Substitutions in a minibinder against a flavin reductase-like protein

The target is a flavin reductase-like domain-containing protein from Actinomycetota.

Target sequence: MNVDPSTFRAVLSHVPTAVAVVTAIDGTEPCGMTIGSLGSLSREPPLVLFCVAREARSHPALRTADRYCVSVLAHDQSAVARRFADRDPDRFRYGMFRLHGLPAVVGAAAWLLCARHELVSGGDHTLVIARVEQATHGSSPPLVYHRRSFRTLIPA

Starting binder sequence: DSEEDIRIYKEMFFKYVREAREKAEELKRMLESGERDKEALRRVAEEVEAAKNMAKFFLKQYLEALQ

Co-folded model of the target and the binder:
Amino acid sequence: MNVDPSTFRAVLSHVPTAVAVVTAIDGTEPCGMTIGSLGSLSREPPLVLFCVAREARSHPALRTADRYCVSVLAHDQSAVARRFADRDPDRFRYGMFRLHGLPAVVGAAAWLLCARHELVSGGDHTLVIARVEQATHGSSPPLVYHRRSFRTLIPA
Amino acid sequence: DSEEDIRIYKEMFFKYVREAREKAEELKRMLESGERDKEALRRVAEEVEAAKNMAKFFLKQYLEALQ
């Protein structure tokens, strides 16, 4: 017997998540989506993970891509998060540049340049495990998603 | 990388050089004022280092793009 779906969503909405945009190139076309599932997996080798819903329009492209850019959004970038979550047709037209040929969000709190390591089936999502080849961060506070709202962090 | 990307790399480099300078001045002022909160000092020192690393990253991207 499983927990009912509304309880599952409500409880998990209380777990704060970082907000990122994962991007890749599908042939010559940019693709990407907002994710809340970025996680650190391993130090050696350096691995991260993220989850892509099977019904997402970007799922086929992200499943076949061999490289990704993960732009960890800054606290003032909730509009970027919405743009990629809503698949705005202009989502790549502005506020973007290329890092090693991959789309990247201008002004992000951090960027990770990744190579595909492994894909794992996880129910209605594909779990992507990626090896981090290069990364950098600034000091901007991150964008956080908690209780279905975009938030920023305050000191403990 | 396009000409726009090259401009962005350079703009980001200047931005983070400026940020590193501003954070270093903040740290200098805290030290001159006798700040004793070790966590506050560590935080600003880490911000200086992050800005410096970001500047180096974008300078690298810029130089690679000129090839």

Every structure and outcome here is a prediction, with no experimental binding measurement behind it.

What happens when the binder takes Asp1Glu at its N-terminus and Gln61Met in its second helix? The design is expected to be a stronger binder. Asp1 only grazes the target, whereas the longer Glu1 hydrogen bonds to the backbone of target loop residues His100 and Gly101. Met61 gives up glutamine's hydrogen bond to target His100 but rests against both that residue and its neighbour Leu99. Either substitution could explain the gain, and both enter the running best.

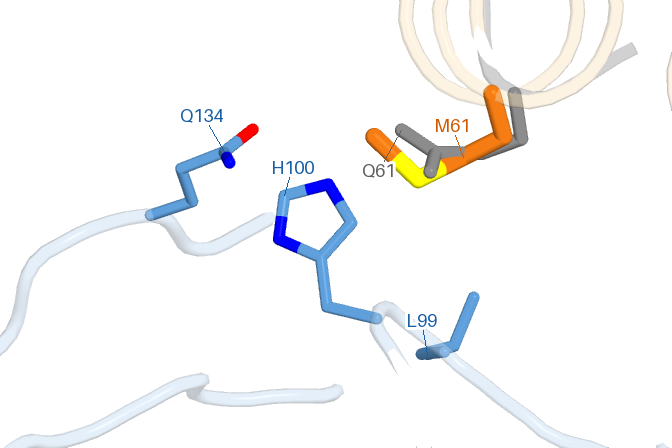
Gln61Met beside target Leu99, His100 and Gln134, with the old side chain gray, the new one orange and target residues blue. The close-ups each come from a single predicted structure, whose polar contacts are dashed; a bond that most other predictions lack is treated as absent in the text.

How does the binder respond to Tyr9Ala in its first helix and Glu64Asp in its second? The pair is predicted to be severely damaging, and no reliable bound arrangement emerges. In the running best, Tyr9 lies against target Phe97 and Leu99 and hydrogen bonds to the Arg98 backbone between them, while Glu64 bonds to target His100. Alanine has neither ring nor hydroxyl, and aspartate may be too short.

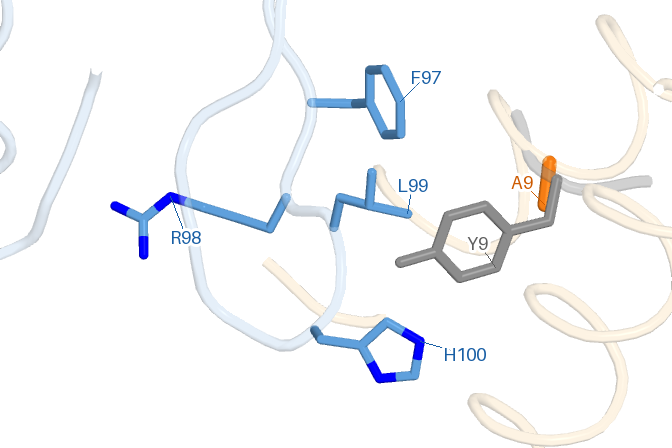
Tyr9Ala with target Phe97, Arg98, Leu99 and His100.

What about Glu1Lys with Met61Val? This design underperforms the running best in silico. Lys1 makes no lasting contact with the target loop, and Val61 keeps target Leu99 but loses His100, plausibly because the short, branched side chain lacks methionine's reach. A hydrogen bond from binder Lys60 to target Gln134 also disappears.

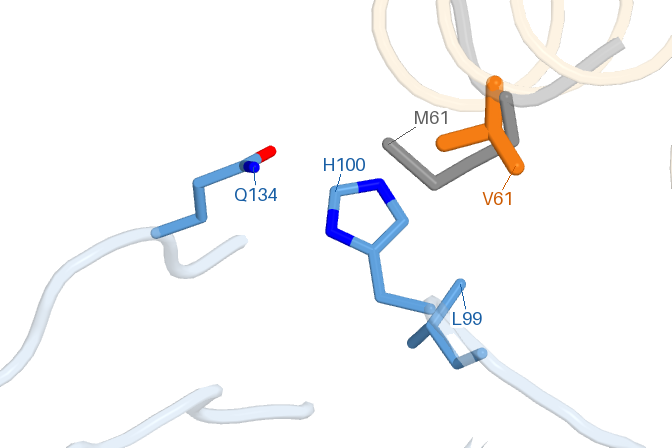
Met61Val near target Leu99, His100 and Gln134.

How does Glu1Met fare alongside Met54Gln, midway along the second helix? The modelled interaction gets much weaker. Gln54 hydrogen bonds to the backbone of target His137 and meets Gly138, but it abandons methionine's contacts with target Trp111 and Thr136. Met1 lets go of the target loop, and binder Lys60 loses its bond. A new polar contact may be poor compensation for uncovering a large aromatic surface.

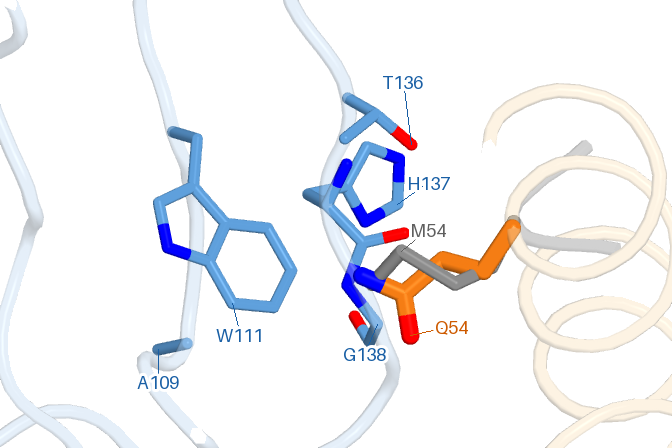
Met54Gln among target Trp111, Thr136, His137 and Gly138.

What if Met61Val is paired with Glu1Asp, which restores the starting residue? The calculation disfavors this design. Asp1 only brushes target His100 and Gly101, Val61 again holds only target Leu99, and binder Lys60 loses its bond to target Gln134. Because aspartate keeps the negative charge, the missing loop bonds suggest that length matters at position 1.

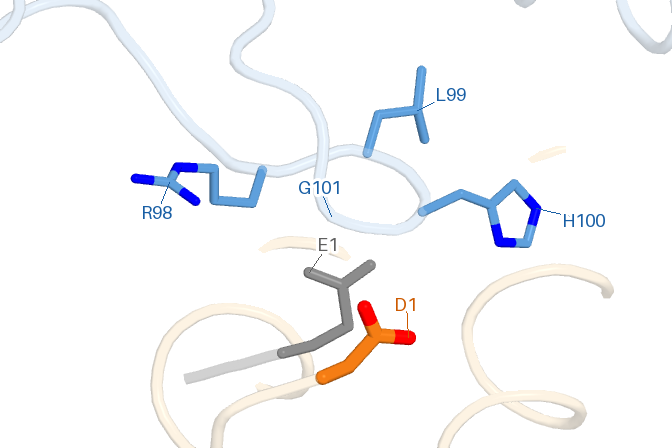
Glu1Asp beside target Arg98, Leu99, His100 and Gly101.

What do Asp5Glu, early in the first helix, and Glu64Ser do together? They are expected to give a weaker binder. Glu5 still leans on target Arg98 but loses aspartate's hydrogen bond to its backbone, and Ser64 no longer holds target His100. Binder Tyr9 gains a bond to the His100 backbone, yet Glu1 loses its loop bonds and Met61 its His100 contact. Even a modest pair of changes can rearrange neighbouring interactions.

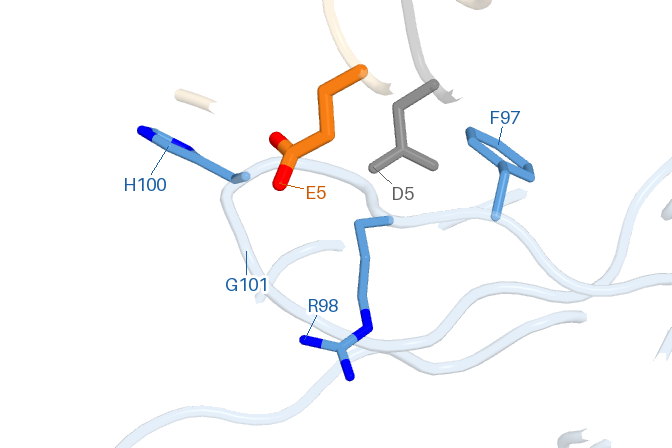
Asp5Glu with target Phe97, Arg98, His100 and Gly101.

How do the adjacent second-helix substitutions Phe57Pro and Phe58Tyr turn out? They are strongly disfavored by the calculation, which cannot place the binder with confidence. In the running best, Phe57 covers target Leu99 and Thr136, and Phe58 covers target Phe97 and Trp111. Proline removes a ring and probably distorts the helix, since it lacks the backbone NH needed for helical hydrogen bonding. The tyrosine's effect cannot be separated out.

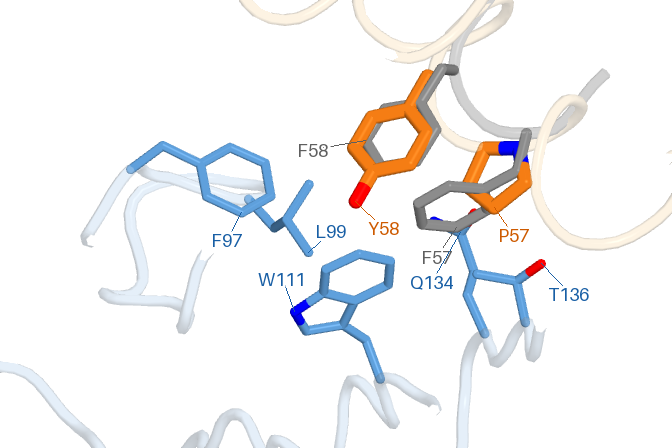
Phe57Pro and Phe58Tyr, laid onto the earlier design's pose, with target Phe97, Leu99, Trp111 and Thr136.

What comes of combining Met12Tyr in the first helix with Glu47Asn and Phe57Tyr in the second? The design is expected to be a much weaker binder, and its placement is uncertain. Beforehand, Met12 skims target Trp111, Glu47 rests on target Ser139, and Phe57 sits against target Leu99 and Thr136. An added hydroxyl might fit poorly in these largely nonpolar surroundings, but no dependable contacts identify the cause.

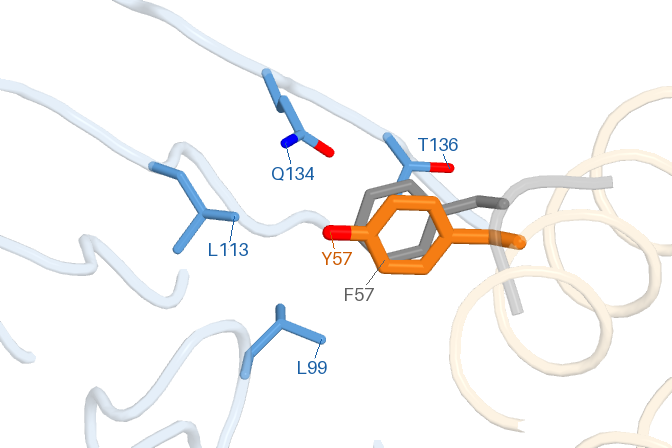
Phe57Tyr near target Leu99, Leu113, Gln134 and Thr136.

What if Glu1Met and Met54Gln are joined by Tyr9Met? The trio underperforms badly in silico and yields no trustworthy complex. It replaces the binder residues that hold the target's His100 loop, its Trp111 patch and its Phe97 to Leu99 strand. The first two substitutions already fare very poorly together, so this says little about methionine at position 9.

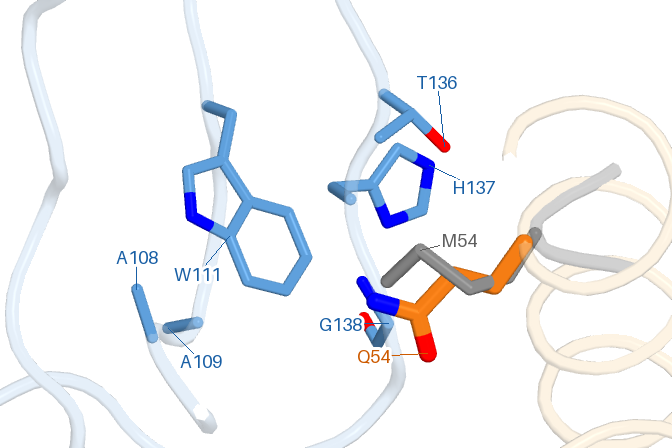
Met54Gln with target Ala108, Ala109, Trp111, Thr136 and His137.

How does reversing two charges with Asp5Lys and Glu64Arg play out? It is predicted to be highly damaging, leaving the binding geometry unresolved. The original acids hydrogen bond to the target's Arg98 backbone and His100, respectively. Long, positive side chains probably cannot reproduce those bonds, and Lys5 may also be repelled by the target arginine.

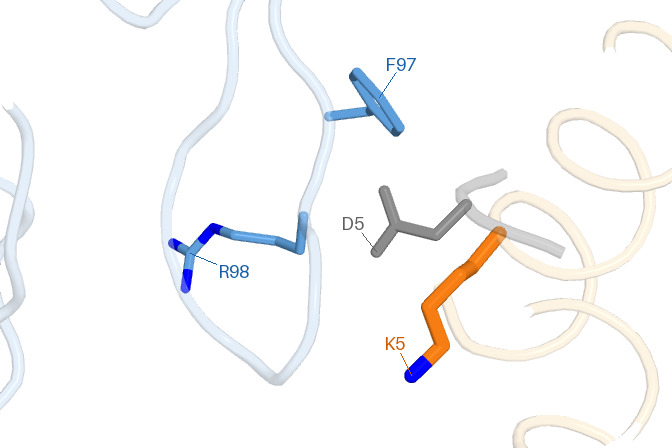
Asp5Lys, laid onto the earlier design's pose, beside target Phe97 and Arg98.

What is the effect of Glu1Tyr with Glu19Tyr, farther along the first helix? The modelled interaction becomes far weaker. Tyr1 replaces the hydrogen bonds to the target loop with a glancing touch on His100, and Tyr19 loses an already faint contact with target Ser139. The lost loop bonds may contribute, but the contacts do not fully explain so large a drop.

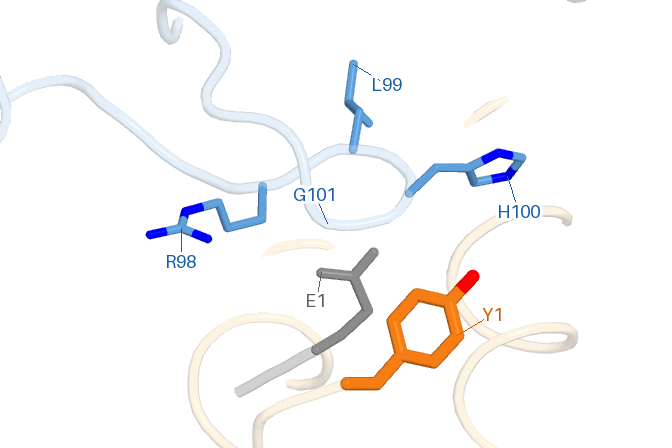
Glu1Tyr near target Arg98, Leu99, His100 and Gly101.

Where do Glu1His and Met54Glu lead? The calculation heavily disfavors them and finds no convincing way for the two proteins to meet. Glu1's bonding carboxylate is gone, and a charge now occupies the position that faced target Trp111, Thr136 and His137. Stripping water from a charged group is costly, which may make glutamate a poor match for that patch.

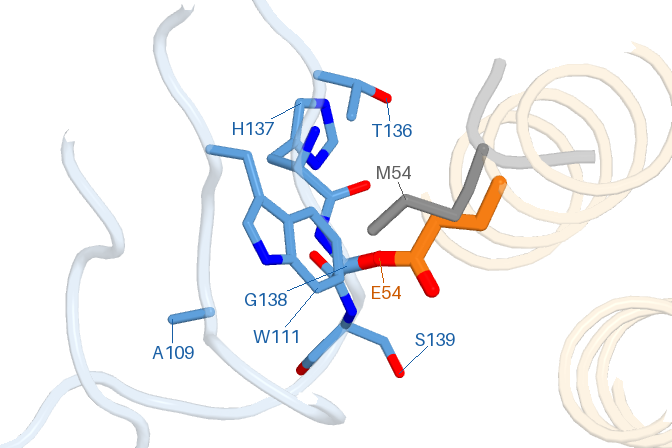
Met54Glu among target Trp111, Thr136, His137 and Gly138.

What happens with Met12Phe and Met54Phe, one on each helix? The pair is predicted to be advantageous. Where Met12 hardly reaches the target, Phe12 settles against its Phe97 and Val106. Phe54 keeps target Trp111, Thr136 and His137 and adds Gly138. Binder Asn53 gains hydrogen bonds to target Thr136 and His137, and binder Ala50 meets target Ser139. Broader packing and the new bonds apparently outweigh the loss of Asp5's hold on target Arg98 and Glu1's bond to target Gly101. Both phenylalanines join the running best.

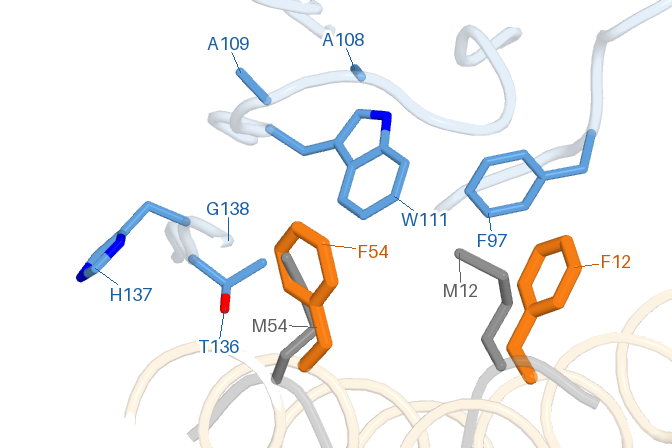
Met12Phe and Met54Phe with target Phe97, Trp111, Thr136, His137 and Gly138.

How does this running best take Phe12Leu, Phe54Arg and Met61Val? The result is expected to be a far weaker binder. On the target, Leu12 keeps Phe97 but misses Val106, Arg54 leaves Trp111 and Thr136, and Val61 only skims Leu99 and His100. Binder Asn53 loses its bonds as well. The earlier contacts of binder Glu1 and Asp5 return, but seemingly cannot make up for so much lost packing.

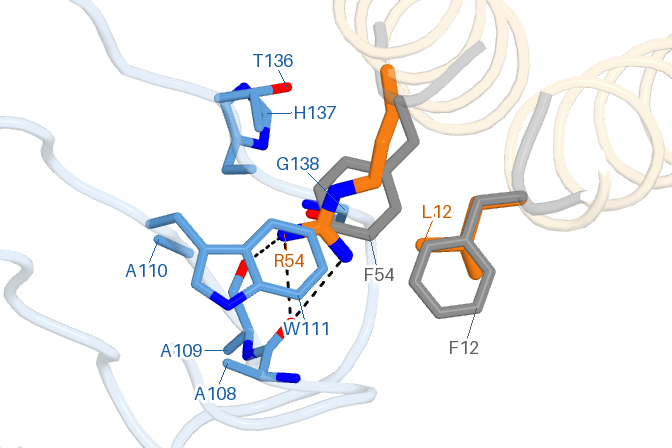
Phe54Arg and Phe12Leu with target Trp111, Thr136, His137 and Gly138.

What about the smaller chemical steps Phe54Tyr and Glu64Asp? This design underperforms by a wide margin in silico. Tyr54 retains phenylalanine's contacts and adds hydrogen bonds to the backbone of target Ala108, Ala109 and Gly138. However, Asp64 scarcely reaches target His100, and binder Asn53 and Lys60 lose their bonds to target Thr136 and Gln134, respectively. The shortened acid, the cost of burying a hydroxyl, or both could be responsible.

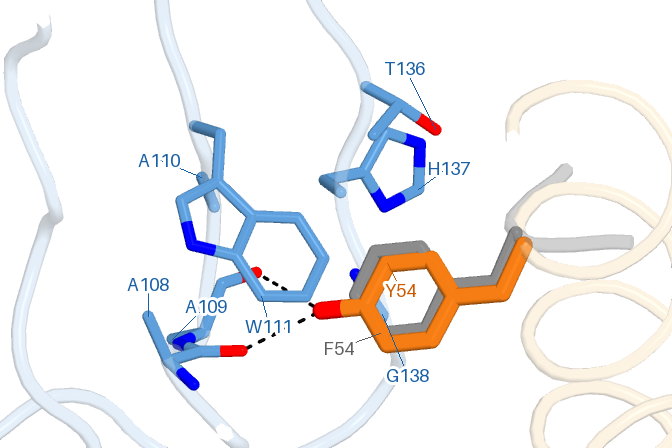
Phe54Tyr among target Ala108, Ala109, Trp111 and Gly138.

What follows from Phe13Tyr and Ser33Ala in the first helix, plus Ala50Gly in the second? The modelled interaction gets stronger, and all three pass into the running best. Positions 13 and 33 make no persistent target contact before or after. Gly50 touches target Gly138 and Ser139 more lightly than alanine does, while binder Asn53 now nestles against target His137 and bonds to its backbone. Removing a methyl group may let the helix settle closer, though no design isolates that effect.

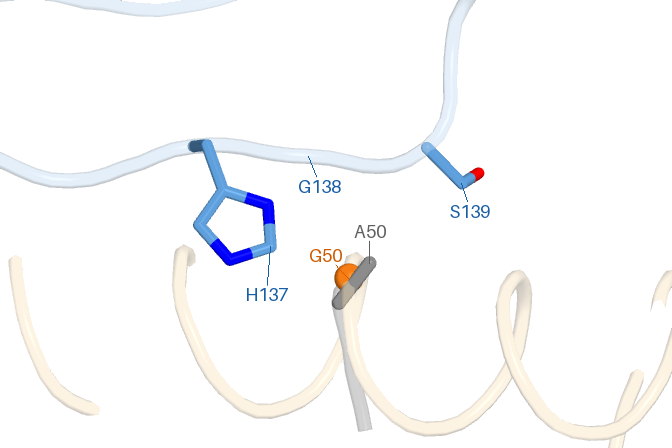
Ala50Gly beside target His137, Gly138 and Ser139.

How does Phe12Trp fare with the reversion Phe54Met? The combination is predicted to be very damaging. Trp12 keeps target Val106 but loses Phe97, perhaps because its larger ring system cannot sit the same way. Met54 reaches the same target residues as phenylalanine, though possibly less snugly. Binder Met61 regains target His100, while Asn53 gives up its newly acquired contacts with target His137.

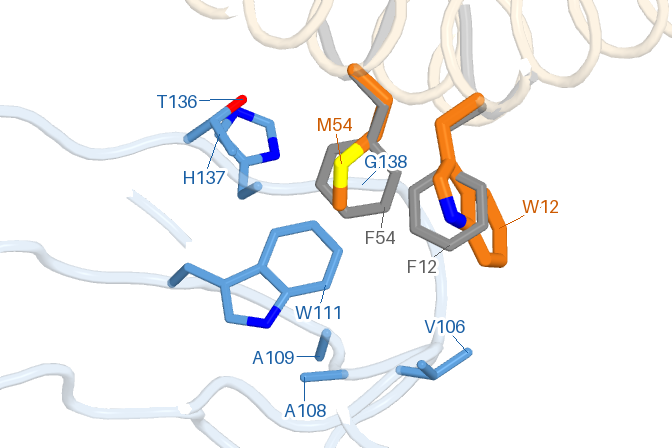
Phe12Trp and Phe54Met with target Val106, Trp111, Thr136 and His137.

What do Tyr9Phe, Phe12Arg and Glu47Ser bring? They are sharply disfavored by the calculation. Phe9 still lies against target Phe97 and Leu99, but without a hydroxyl it loses the bond to the Arg98 backbone. Arg12 keeps only target Val106, bringing a charge to a nonpolar spot, and Ser47 makes only slight contact with target Ser139. Each loss could contribute.

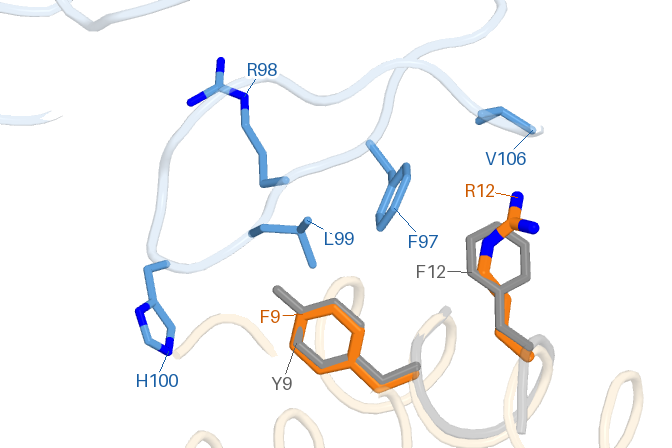
Tyr9Phe and Phe12Arg near target Phe97, Arg98, Leu99 and Val106.

What happens when Glu1Met accompanies Phe12Leu? The design is expected to be a weaker binder. Met1 drops the hydrogen bond to the backbone of target His100, and Leu12 again touches target Phe97 without Val106. Of the residues tried at position 12, only phenylalanine spans both, suggesting that shape matters as well as hydrophobicity.

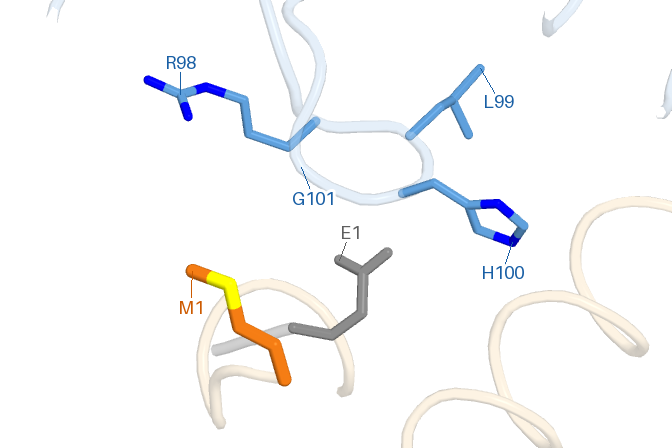
Glu1Met beside target Arg98, Leu99, His100 and Gly101.

The best design overall carries Asp1Glu, Met12Phe, Phe13Tyr, Ser33Ala, Ala50Gly, Met54Phe and Gln61Met. It far outperforms the starting design in silico, and its interface is predicted with confidence.

Final binder sequence: ESEEDIRIYKEFYFKYVREAREKAEELKRMLEAGERDKEALRRVAEEVEGAKNFAKFFLKMYLEALQ

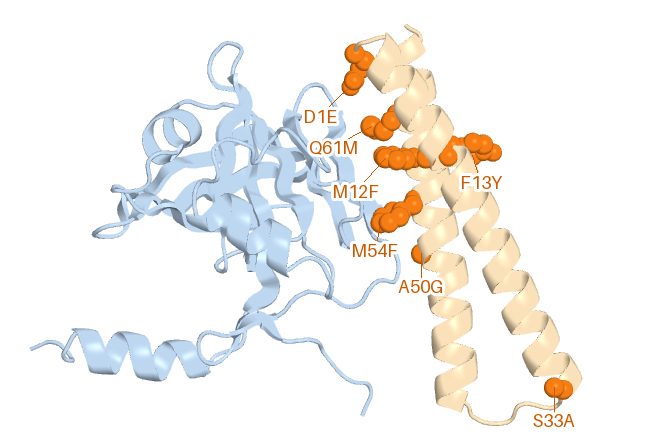
The whole final complex, with the target pale blue, the binder pale orange and side chains that differ from the start shown as orange spheres.

Against this target, the predictions favor an aromatic centre supplied by both binder helices. Phe12 bridges target Phe97 and Val106, Phe54 covers target Trp111 and the stretch from Thr136 to Gly138, and Phe57 and Phe58 together meet target Leu99, Thr136, Phe97 and Trp111. Binder Ile8 and Met61 extend this nonpolar surface, while Tyr9 offers both a ring and a hydrogen bond to the target's Arg98 backbone.

Around that centre, the calculations favor polar side chains of suitable reach: Glu1 and Glu64 for target His100, Asn53 for target Thr136 and His137, and Lys60 for target Gln134. The favored design also keeps Glu47 against target Ser139 and places a glycine at binder position 50, beside the same loop.

The predictions argue against polar or charged residues at binder position 54, replacing phenylalanine at 12 or tyrosine at 9, shortening the side chains at 1, 61 or 64, positive charges at 5 and 64, and proline at 57. Because every design changes several residues at once, these preferences are inferences, best supported where the same pattern recurs with different accompanying substitutions.